# Minibinder mutations against a DUF4242 domain-containing protein

The target was a DUF4242 domain-containing protein from a Dehalococcoidia bacterium.

Target sequence: MGLYKVRRVVGELAQDEVDAAALRSIWCLSDYPNVTWHHSMWDKEAGELICLYEAPNEEIIREHAEAARLPCDEVREVSFIDPQEYLHG

Starting binder: MRRRRLRRYFRRVVRYIQGKSPDAEAALEALRELAKYSSGALRLIFLMTAEMIANRAAFAKLSPEHRQAMVRILRKKKRKLLAELD

Computed backbone of the complex, before any changes:
């Protein structure tokens, strides 16, 4: 299990298009019980989504993206830094 | 589409997704009506939701968390459509 950053070059999207993409992702995740979607960041100016997933490996992330018809331009294993762990112990 | 009818359609869909209603056909009918009066990505959201519900076996496998996410998306679209009627 690792944490993965997924960069998706999507261009200019309306809110409904992002929500449709989210629905596709959720539907396809039913086939990937070891994949957990944490959150996504939408950089409207760059036309990009940065998505965070927990998954066994990068290949499953790319398989999910293909099934959901989502761009998958970069997948990299990352670590999350939570400020609350420093402020609360 | 009148505001009351819009609310009724969304209620049928949401209650089915939440497991509070067993009536898949009422939810599917409501989604067809919502899609009929929608375009673009919004229409796709309603059509895709209908496809998910129609696949009864696969839909039964969705986690409560994913069902809740679907409901949140639908409620956001309900608020959007109601605001457009004002």
């Amino acid at each position: 299990m690792g944490l993965y950053k997924v960069r998706r070059v999507v261009g200019e999207l309306a809110q409904d298009e992002v929500d449709a993409a989210a629905l596709r992702s959720i539907w396809c995740l039913s086939d990937y019980p070891n994949v957990t979607w944490h959150h996504s960041m939408w950089d409207k100016e760059a036309g990009e989504l940065i998505c965070l997933y927990e998954a066994p490996n990068e290949e499953i992330i790319r398989e999910h993206a293909e099934a959901a018809r989502l761009p998958c331009d970069e997948v990299r294993e990352v670590s999350f830094i939570d400020p609350q762990e420093y402020l609360h112990g | 589409m009148r505001r009351r009818r819009l609310r009724r359609y969304f209620r049928r869909v949401v209650r089915y997704i939440q497991g509070k209603s067993p009536d898949a056909e009422a939810a599917l009918e409501a989604l067809r009506e919502l899609a009929k009066y929608s375009s673009g990505a919004l229409r796709l959201i309603f059509l895709m939701t209908a496809e998910m519900i129609a696949n009864r076996a696969a839909f039964a496998k969705l986690s409560p968390e994913h069902r809740q996410a679907m409901v949140r998306i639908l409620r956001k679209k309900k608020r959007k459509l109601l605001a457009e009627l004002d």

Every structure here was modelled, and every binding outcome is a prediction rather than a measurement.

Mutant 1. In the binder's third helix, leucine 42 went to asparagine, threonine 49 to valine and methionine 52 to glutamine. Leu42 had grazed target Asp16 and Thr49 target Leu23, while Met52 lay against target Leu23 and Trp27. The mutant scored far below the starting design, which remained the incumbent. No reliable complex emerged. Polar glutamine may suit that hydrophobic patch poorly, though the mutations were not tested separately.

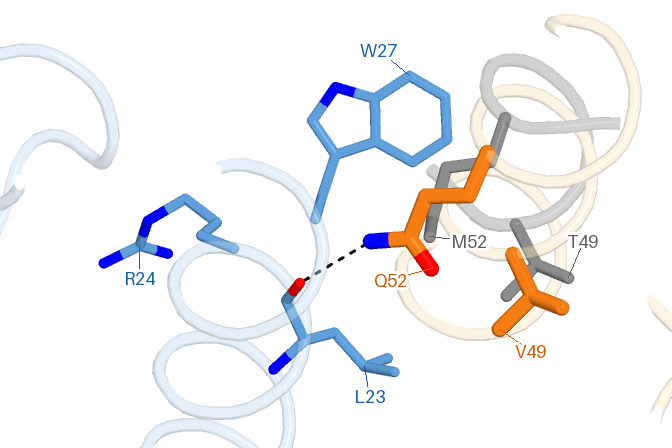
Methionine 52 to glutamine and threonine 49 to valine near target Leu23, Arg24 and Trp27, with old side chains gray, new ones orange and target residues blue. Only one of the repeated predictions is pictured each time, with dashes for its possible hydrogen bonds; the text goes by what most predictions agree on, which may be fewer bonds.

Mutant 2. Lysine 76, a fifth-helix residue salt-bridged to target Asp19, was changed to arginine. This was predicted to be deleterious. The bridge survived and binder Ile73 reached Asp19, but binder Met52 left target Leu23. The bulkier charged group may have shifted the neighboring packing.

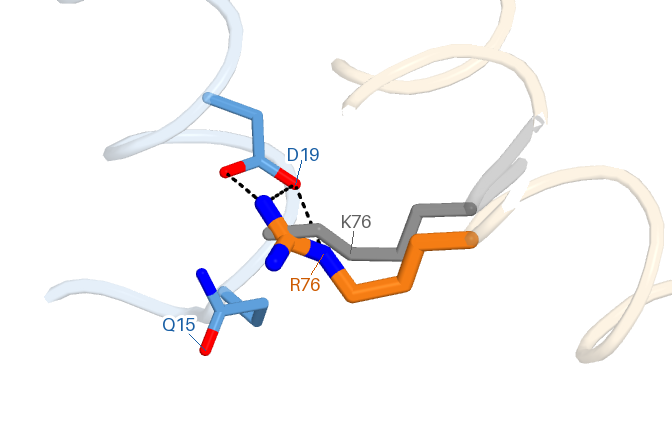
Lysine 76 to arginine, with target Gln15 and Asp19.

Mutant 3. The mutation was lysine 77 to glutamine, at a fifth-helix position that had bridged target Asp16 and Asp19. It was computed to be highly unfavorable, and the binder could not be placed with confidence. Neutral glutamine cannot form salt bridges, which suggests that this acidic pair needs a positive partner.

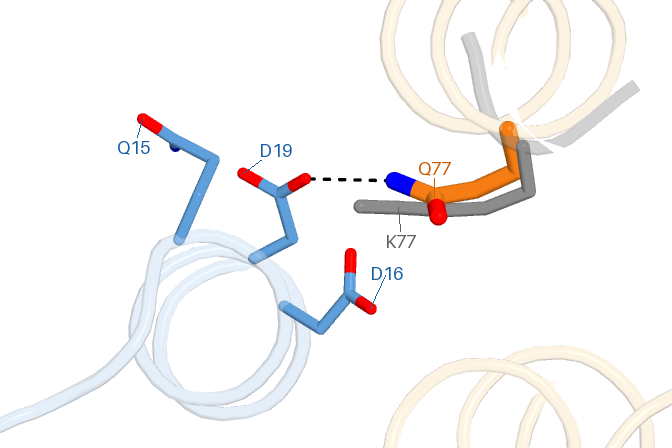
Lysine 77 to glutamine, with target Gln15, Asp16 and Asp19.

Mutant 4. Farther along that helix, lysine 80, which had paired with target Asp16, went to phenylalanine. The mutant scored below the incumbent, with an uncertain binding mode. An aromatic ring offers a carboxylate no opposite charge, probably explaining the decline.

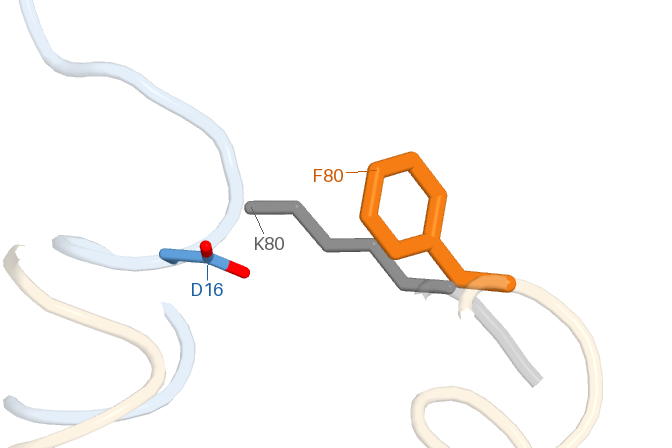
Lysine 80 to phenylalanine, with target Asp16.

Mutant 5. Methionine 48 to leucine altered a third-helix residue resting on target Ala20, Leu23 and Arg24. The change was predicted to be neutral and was not kept. Leucine still reached Leu23 and Arg24, so the Ala20 contact appeared dispensable.

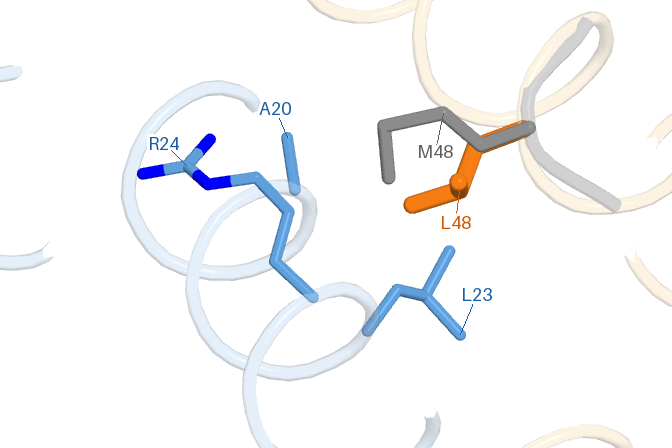
Methionine 48 to leucine, with target Ala20, Leu23 and Arg24.

Mutant 6. This combined methionine 52 to valine, leucine 62 to tryptophan and lysine 77 to arginine. Met52 had covered target Leu23 and Trp27, the loop residue Leu62 had brushed target Ile26 and Ser30, and Lys77 had bridged target Asp16 and Asp19. The set was predicted to be very harmful and gave no dependable model. Arginine preserved the charge, so altered side-chain shapes may have been responsible.

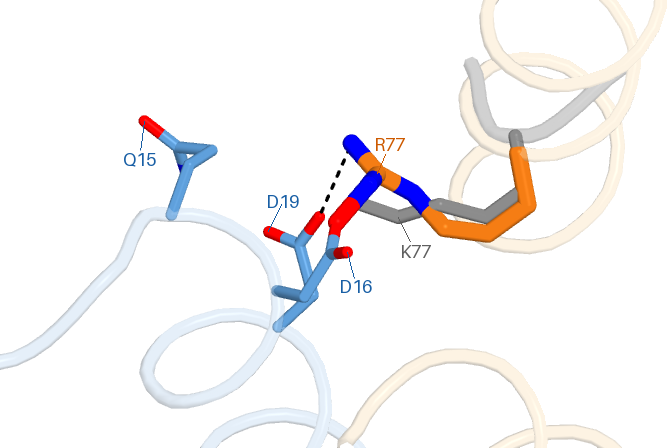
Lysine 77 to arginine, with target Gln15, Asp16 and Asp19.

Mutant 7. Leucine 42 became glutamate, phenylalanine 59 leucine and histidine 66 phenylalanine. Leu42 had skimmed target Asp16, fourth-helix Phe59 had skimmed target Trp27, and fifth-helix His66 had rested on target Ile26 and Leu29. The result scored well below the incumbent, and its placement was unresolved. Repulsion between Glu42 and Asp16 was one possible cause.

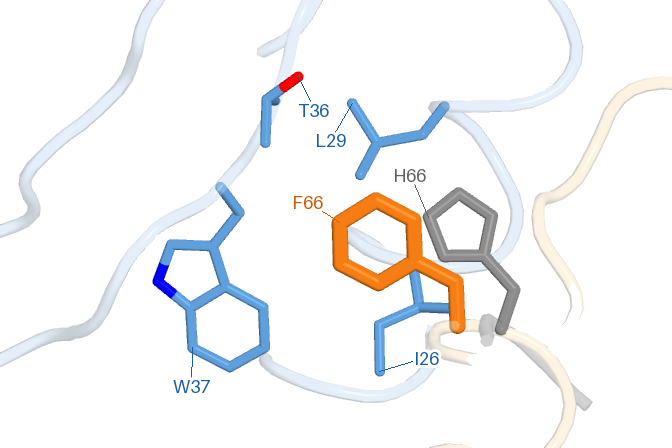
Histidine 66 to phenylalanine, with target Ile26, Leu29, Thr36 and Trp37.

Mutant 8. The mutations were leucine 42 to proline, leucine 62 to glutamine and lysine 80 to asparagine. The leucines had made only glancing contacts, whereas Lys80 had bridged target Asp16. Together they were computed to be unfavorable, with no trustworthy complex. The missing charge or a proline within a helix could account for this.

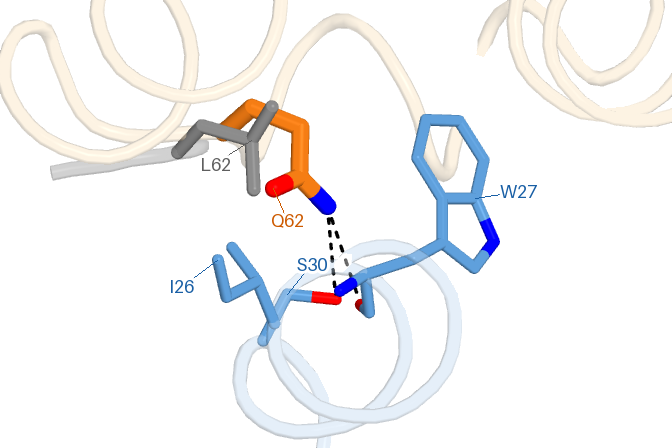
Leucine 62 to glutamine, with target Ile26, Trp27 and Ser30.

Mutant 9. Isoleucine 45 went to phenylalanine, isoleucine 73 to leucine and lysine 76 to tyrosine. Third-helix Ile45 had sat against target Asp19 and Ala20, fifth-helix Ile73 against target Leu23, and Lys76 had bridged Asp19. The combination was predicted to be strongly deleterious, and no convincing arrangement was found. The new rings may have crowded Asp19, which also lost a charged partner.

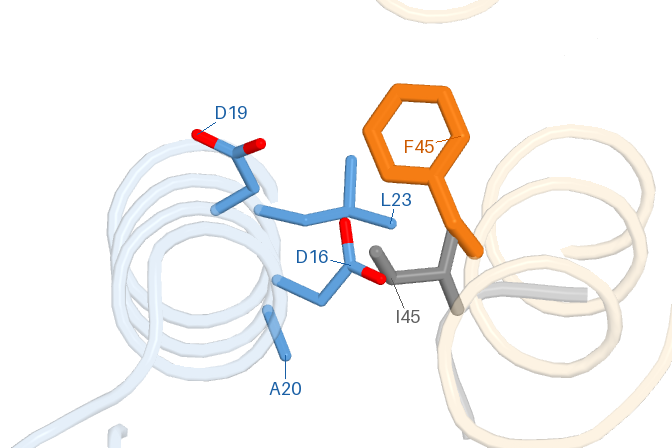
Isoleucine 45 to phenylalanine, with target Asp16, Asp19, Ala20 and Leu23.

Mutant 10. Tyrosine 9 was changed to aspartate, leucine 44 to glutamate and alanine 58 to glycine. Neither first-helix Tyr9 nor third-helix Leu44 had touched the target consistently, while fourth-helix Ala58 had leaned on target Trp27. The mutant scored far above the incumbent and replaced it, carrying all three mutations forward. Glu44 lay against target Ala20 and formed salt bridges with target Arg24 and Arg69. Asp9 made no lasting contact, and Gly58 only grazed Trp27. Charge pairing was a plausible explanation, but no mutant isolated it.

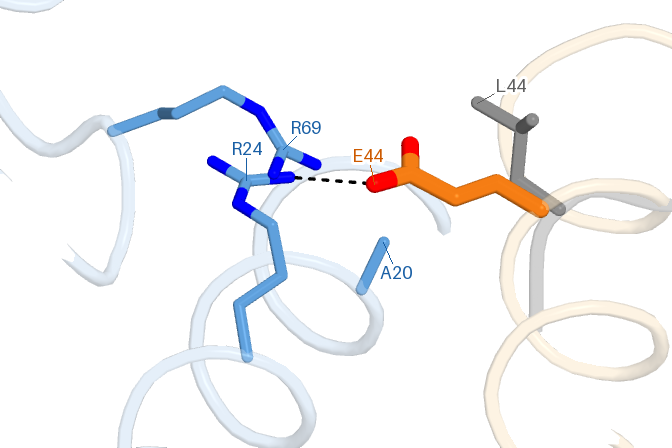
Leucine 44 to glutamate, with target Ala20, Arg24 and Arg69.

Mutant 11. Methionine 52 went to leucine, glycine 58 to threonine and histidine 66 to leucine. Met52 had spanned target Leu23 and Trp27, Gly58 had brushed Trp27, and His66 had met target Ile26 and Leu29. The set was predicted to be harmful. Leu66 kept the histidine's partners, and Thr58 and binder Glu51 settled against Trp27. However, Leu52 missed Leu23, binder Asn55 and Leu62 left Trp27, and binder Glu44 left target Ala20. The rearranged packing may have fitted less well.

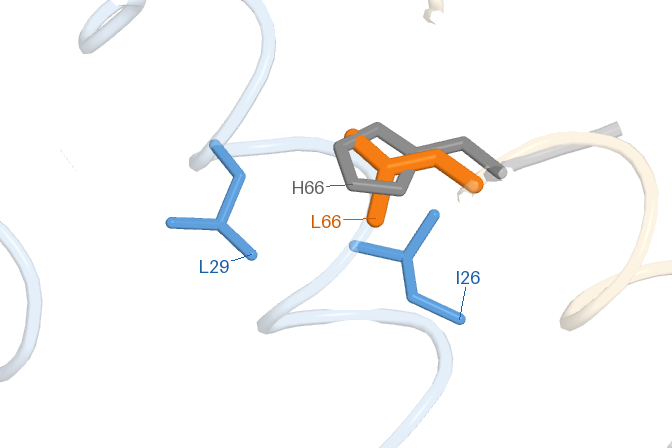
Histidine 66 to leucine, with target Ile26 and Leu29.

Mutant 12. Lysine 80 to phenylalanine was tried on the new incumbent, where the lysine still bridged target Asp16. It was again computed to be unfavorable. Phe80 found no stable contact, so nothing apparently compensated for the lost bridge.

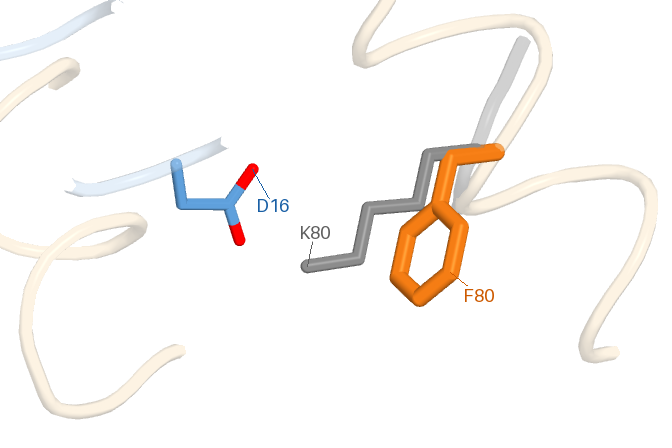
Lysine 80 to phenylalanine, with target Asp16.

Mutant 13. Leucine 42 became methionine, methionine 48 aspartate and glycine 58 serine. Met48 had been lying on target Leu23 and Trp27, and the others had lightly touched target Asp16 and Trp27, respectively. The set was predicted to be harmless, and the incumbent stayed. Asp48 bridged target Arg69, while Met42 and Ser58 remained marginal. Binder Met70, Ile73 and Lys76 gained contacts with target Leu23, Ala22 and Gln15, respectively, but binder Glu44 left target Ala20 and binder Asn55 left Trp27. Gains and losses may have cancelled.

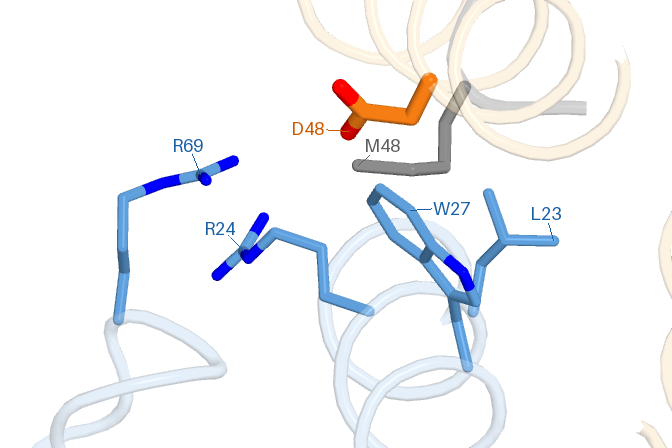
Methionine 48 to aspartate, with target Leu23, Arg24, Trp27 and Arg69.

Mutant 14. This joined lysine 36 to arginine, histidine 66 to glutamine and lysine 80 to phenylalanine. Second-helix Lys36 had lacked a regular partner, His66 had touched target Ile26 and Leu29, and Lys80 had bridged target Asp16. The mutant scored far below the incumbent. Gln66 kept only Ile26, and neither Arg36 nor Phe80 engaged the target, although binder Ile45 reached Asp16. The drop exceeded that for Phe80 alone, so losing Leu29 may have added to it.

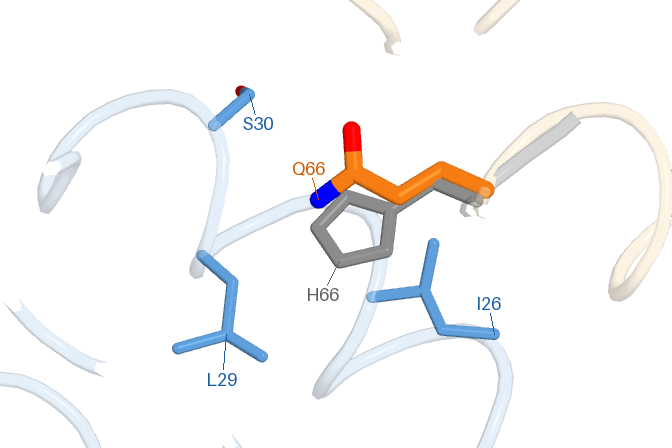
Histidine 66 to glutamine, with target Ile26, Leu29 and Ser30.

Mutant 15. Glutamate 44 went to tyrosine, lysine 76 to asparagine and lysine 80 to histidine. Glu44 had bridged target Arg24 and Arg69, Lys76 target Asp19, and Lys80 target Asp16. The combination was computed to be very unfavorable. Tyr44 rested on target Ala20 and Arg24, while Asn76 and His80 lost touch. Binder Ile45 gained target Asp16 and Leu23, but binder Met48 and Met52 left Leu23. The new packing probably could not replace the salt bridges.

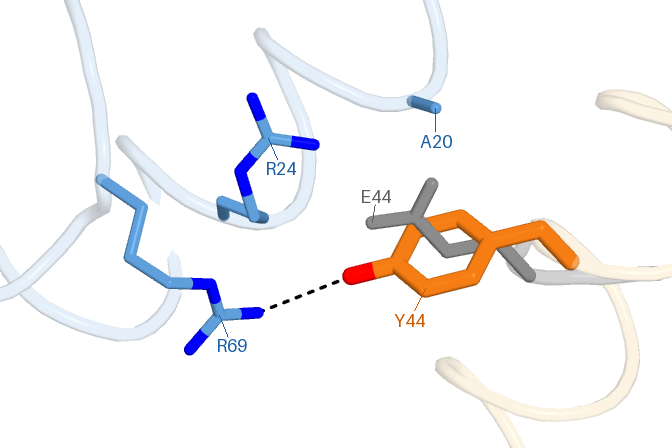
Glutamate 44 to tyrosine, with target Ala20, Arg24 and Arg69.

Mutant 16. Methionine 48, lying on target Leu23 and Trp27, was changed to glutamate. The mutation was predicted to be beneficial, and this mutant became the incumbent. Glu48 lay along target Arg24 and bridged target Arg69. The Met70, Ile73 and Lys76 contacts of mutant 13 reappeared, and binder Glu44 again left target Ala20. Glutamate's length may allow both packing and charge pairing, whereas leucine had supplied only the former and aspartate, alongside other mutations, only the latter.

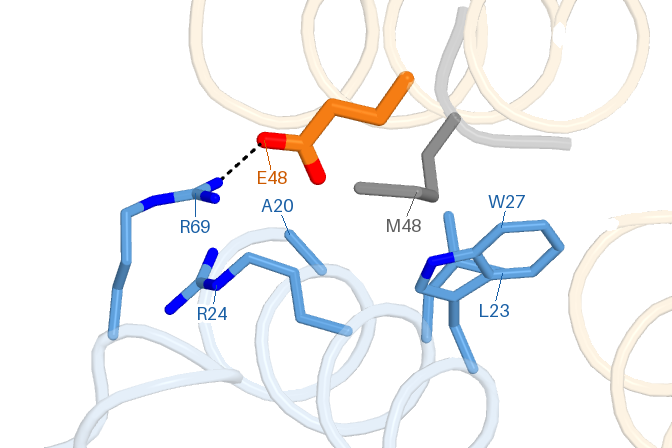
Methionine 48 to glutamate, with target Ala20, Leu23, Arg24, Trp27 and Arg69.

Mutant 17. Histidine 66 went to glutamine, lysine 76 to arginine and aspartate 86 to asparagine. His66 had contacted target Ile26 and Leu29, Lys76 had touched target Gln15 and bridged target Asp19, and terminal Asp86 had no consistent partner. The set was predicted to be strongly deleterious. Gln66 lost Leu29, Arg76 kept the bridge without the lysine's packing, and Asn86 stayed unengaged. Both packing losses may have contributed.

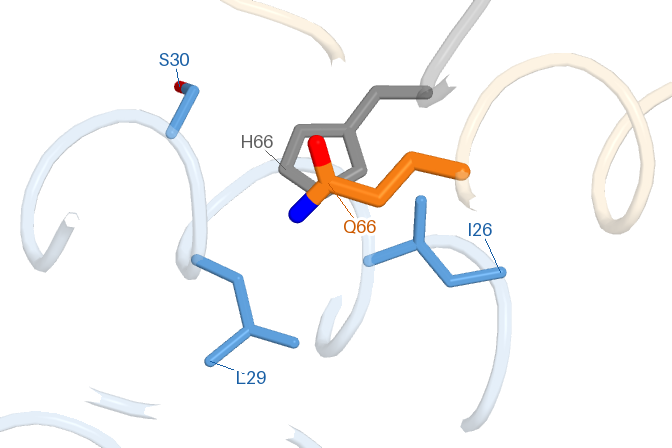
Histidine 66 to glutamine, with target Ile26, Leu29 and Ser30.

The best design was mutant 16, which carried Asp9, Glu44, Glu48 and Gly58. It scored far above the starting design, and its interface was modelled with confidence.

Final binder: MRRRRLRRDFRRVVRYIQGKSPDAEAALEALRELAKYSSGALREIFLETAEMIANRAGFAKLSPEHRQAMVRILRKKKRKLLAELD

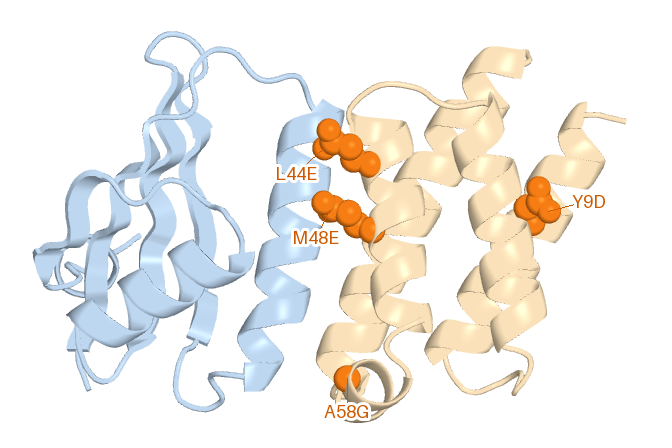
The final complex, with the target pale blue, the binder pale orange and side chains that differ from the start as orange spheres.

The predictions favored a binder matching three regions of the target. At the acidic end, target Asp16 and Asp19 were best served by lysines at binder positions 76, 77 and 80, with binder Ala41 and Ile45 packed nearby. Removing the charge at 77 or 80 was unfavorable, as was arginine at 76.

Over target Leu23, Ile26, Trp27 and Leu29, the favored design used mostly hydrophobic side chains: Met52, Leu62, Ala69, Met70 and Ile73, together with His66. Every mutant replacing Met52 or His66 scored lower, although each included other changes.

Beside target Arg24 and Arg69, the predictions favored acidic residues, most clearly glutamate at binder position 48. Glu44 arrived with the largest gain, but it was never tested alone and was not among the final model's main contacts. Overall, the predictions argued for adding negative charge by the arginines, and against disturbing the lysines or placing aromatic rings opposite the aspartates.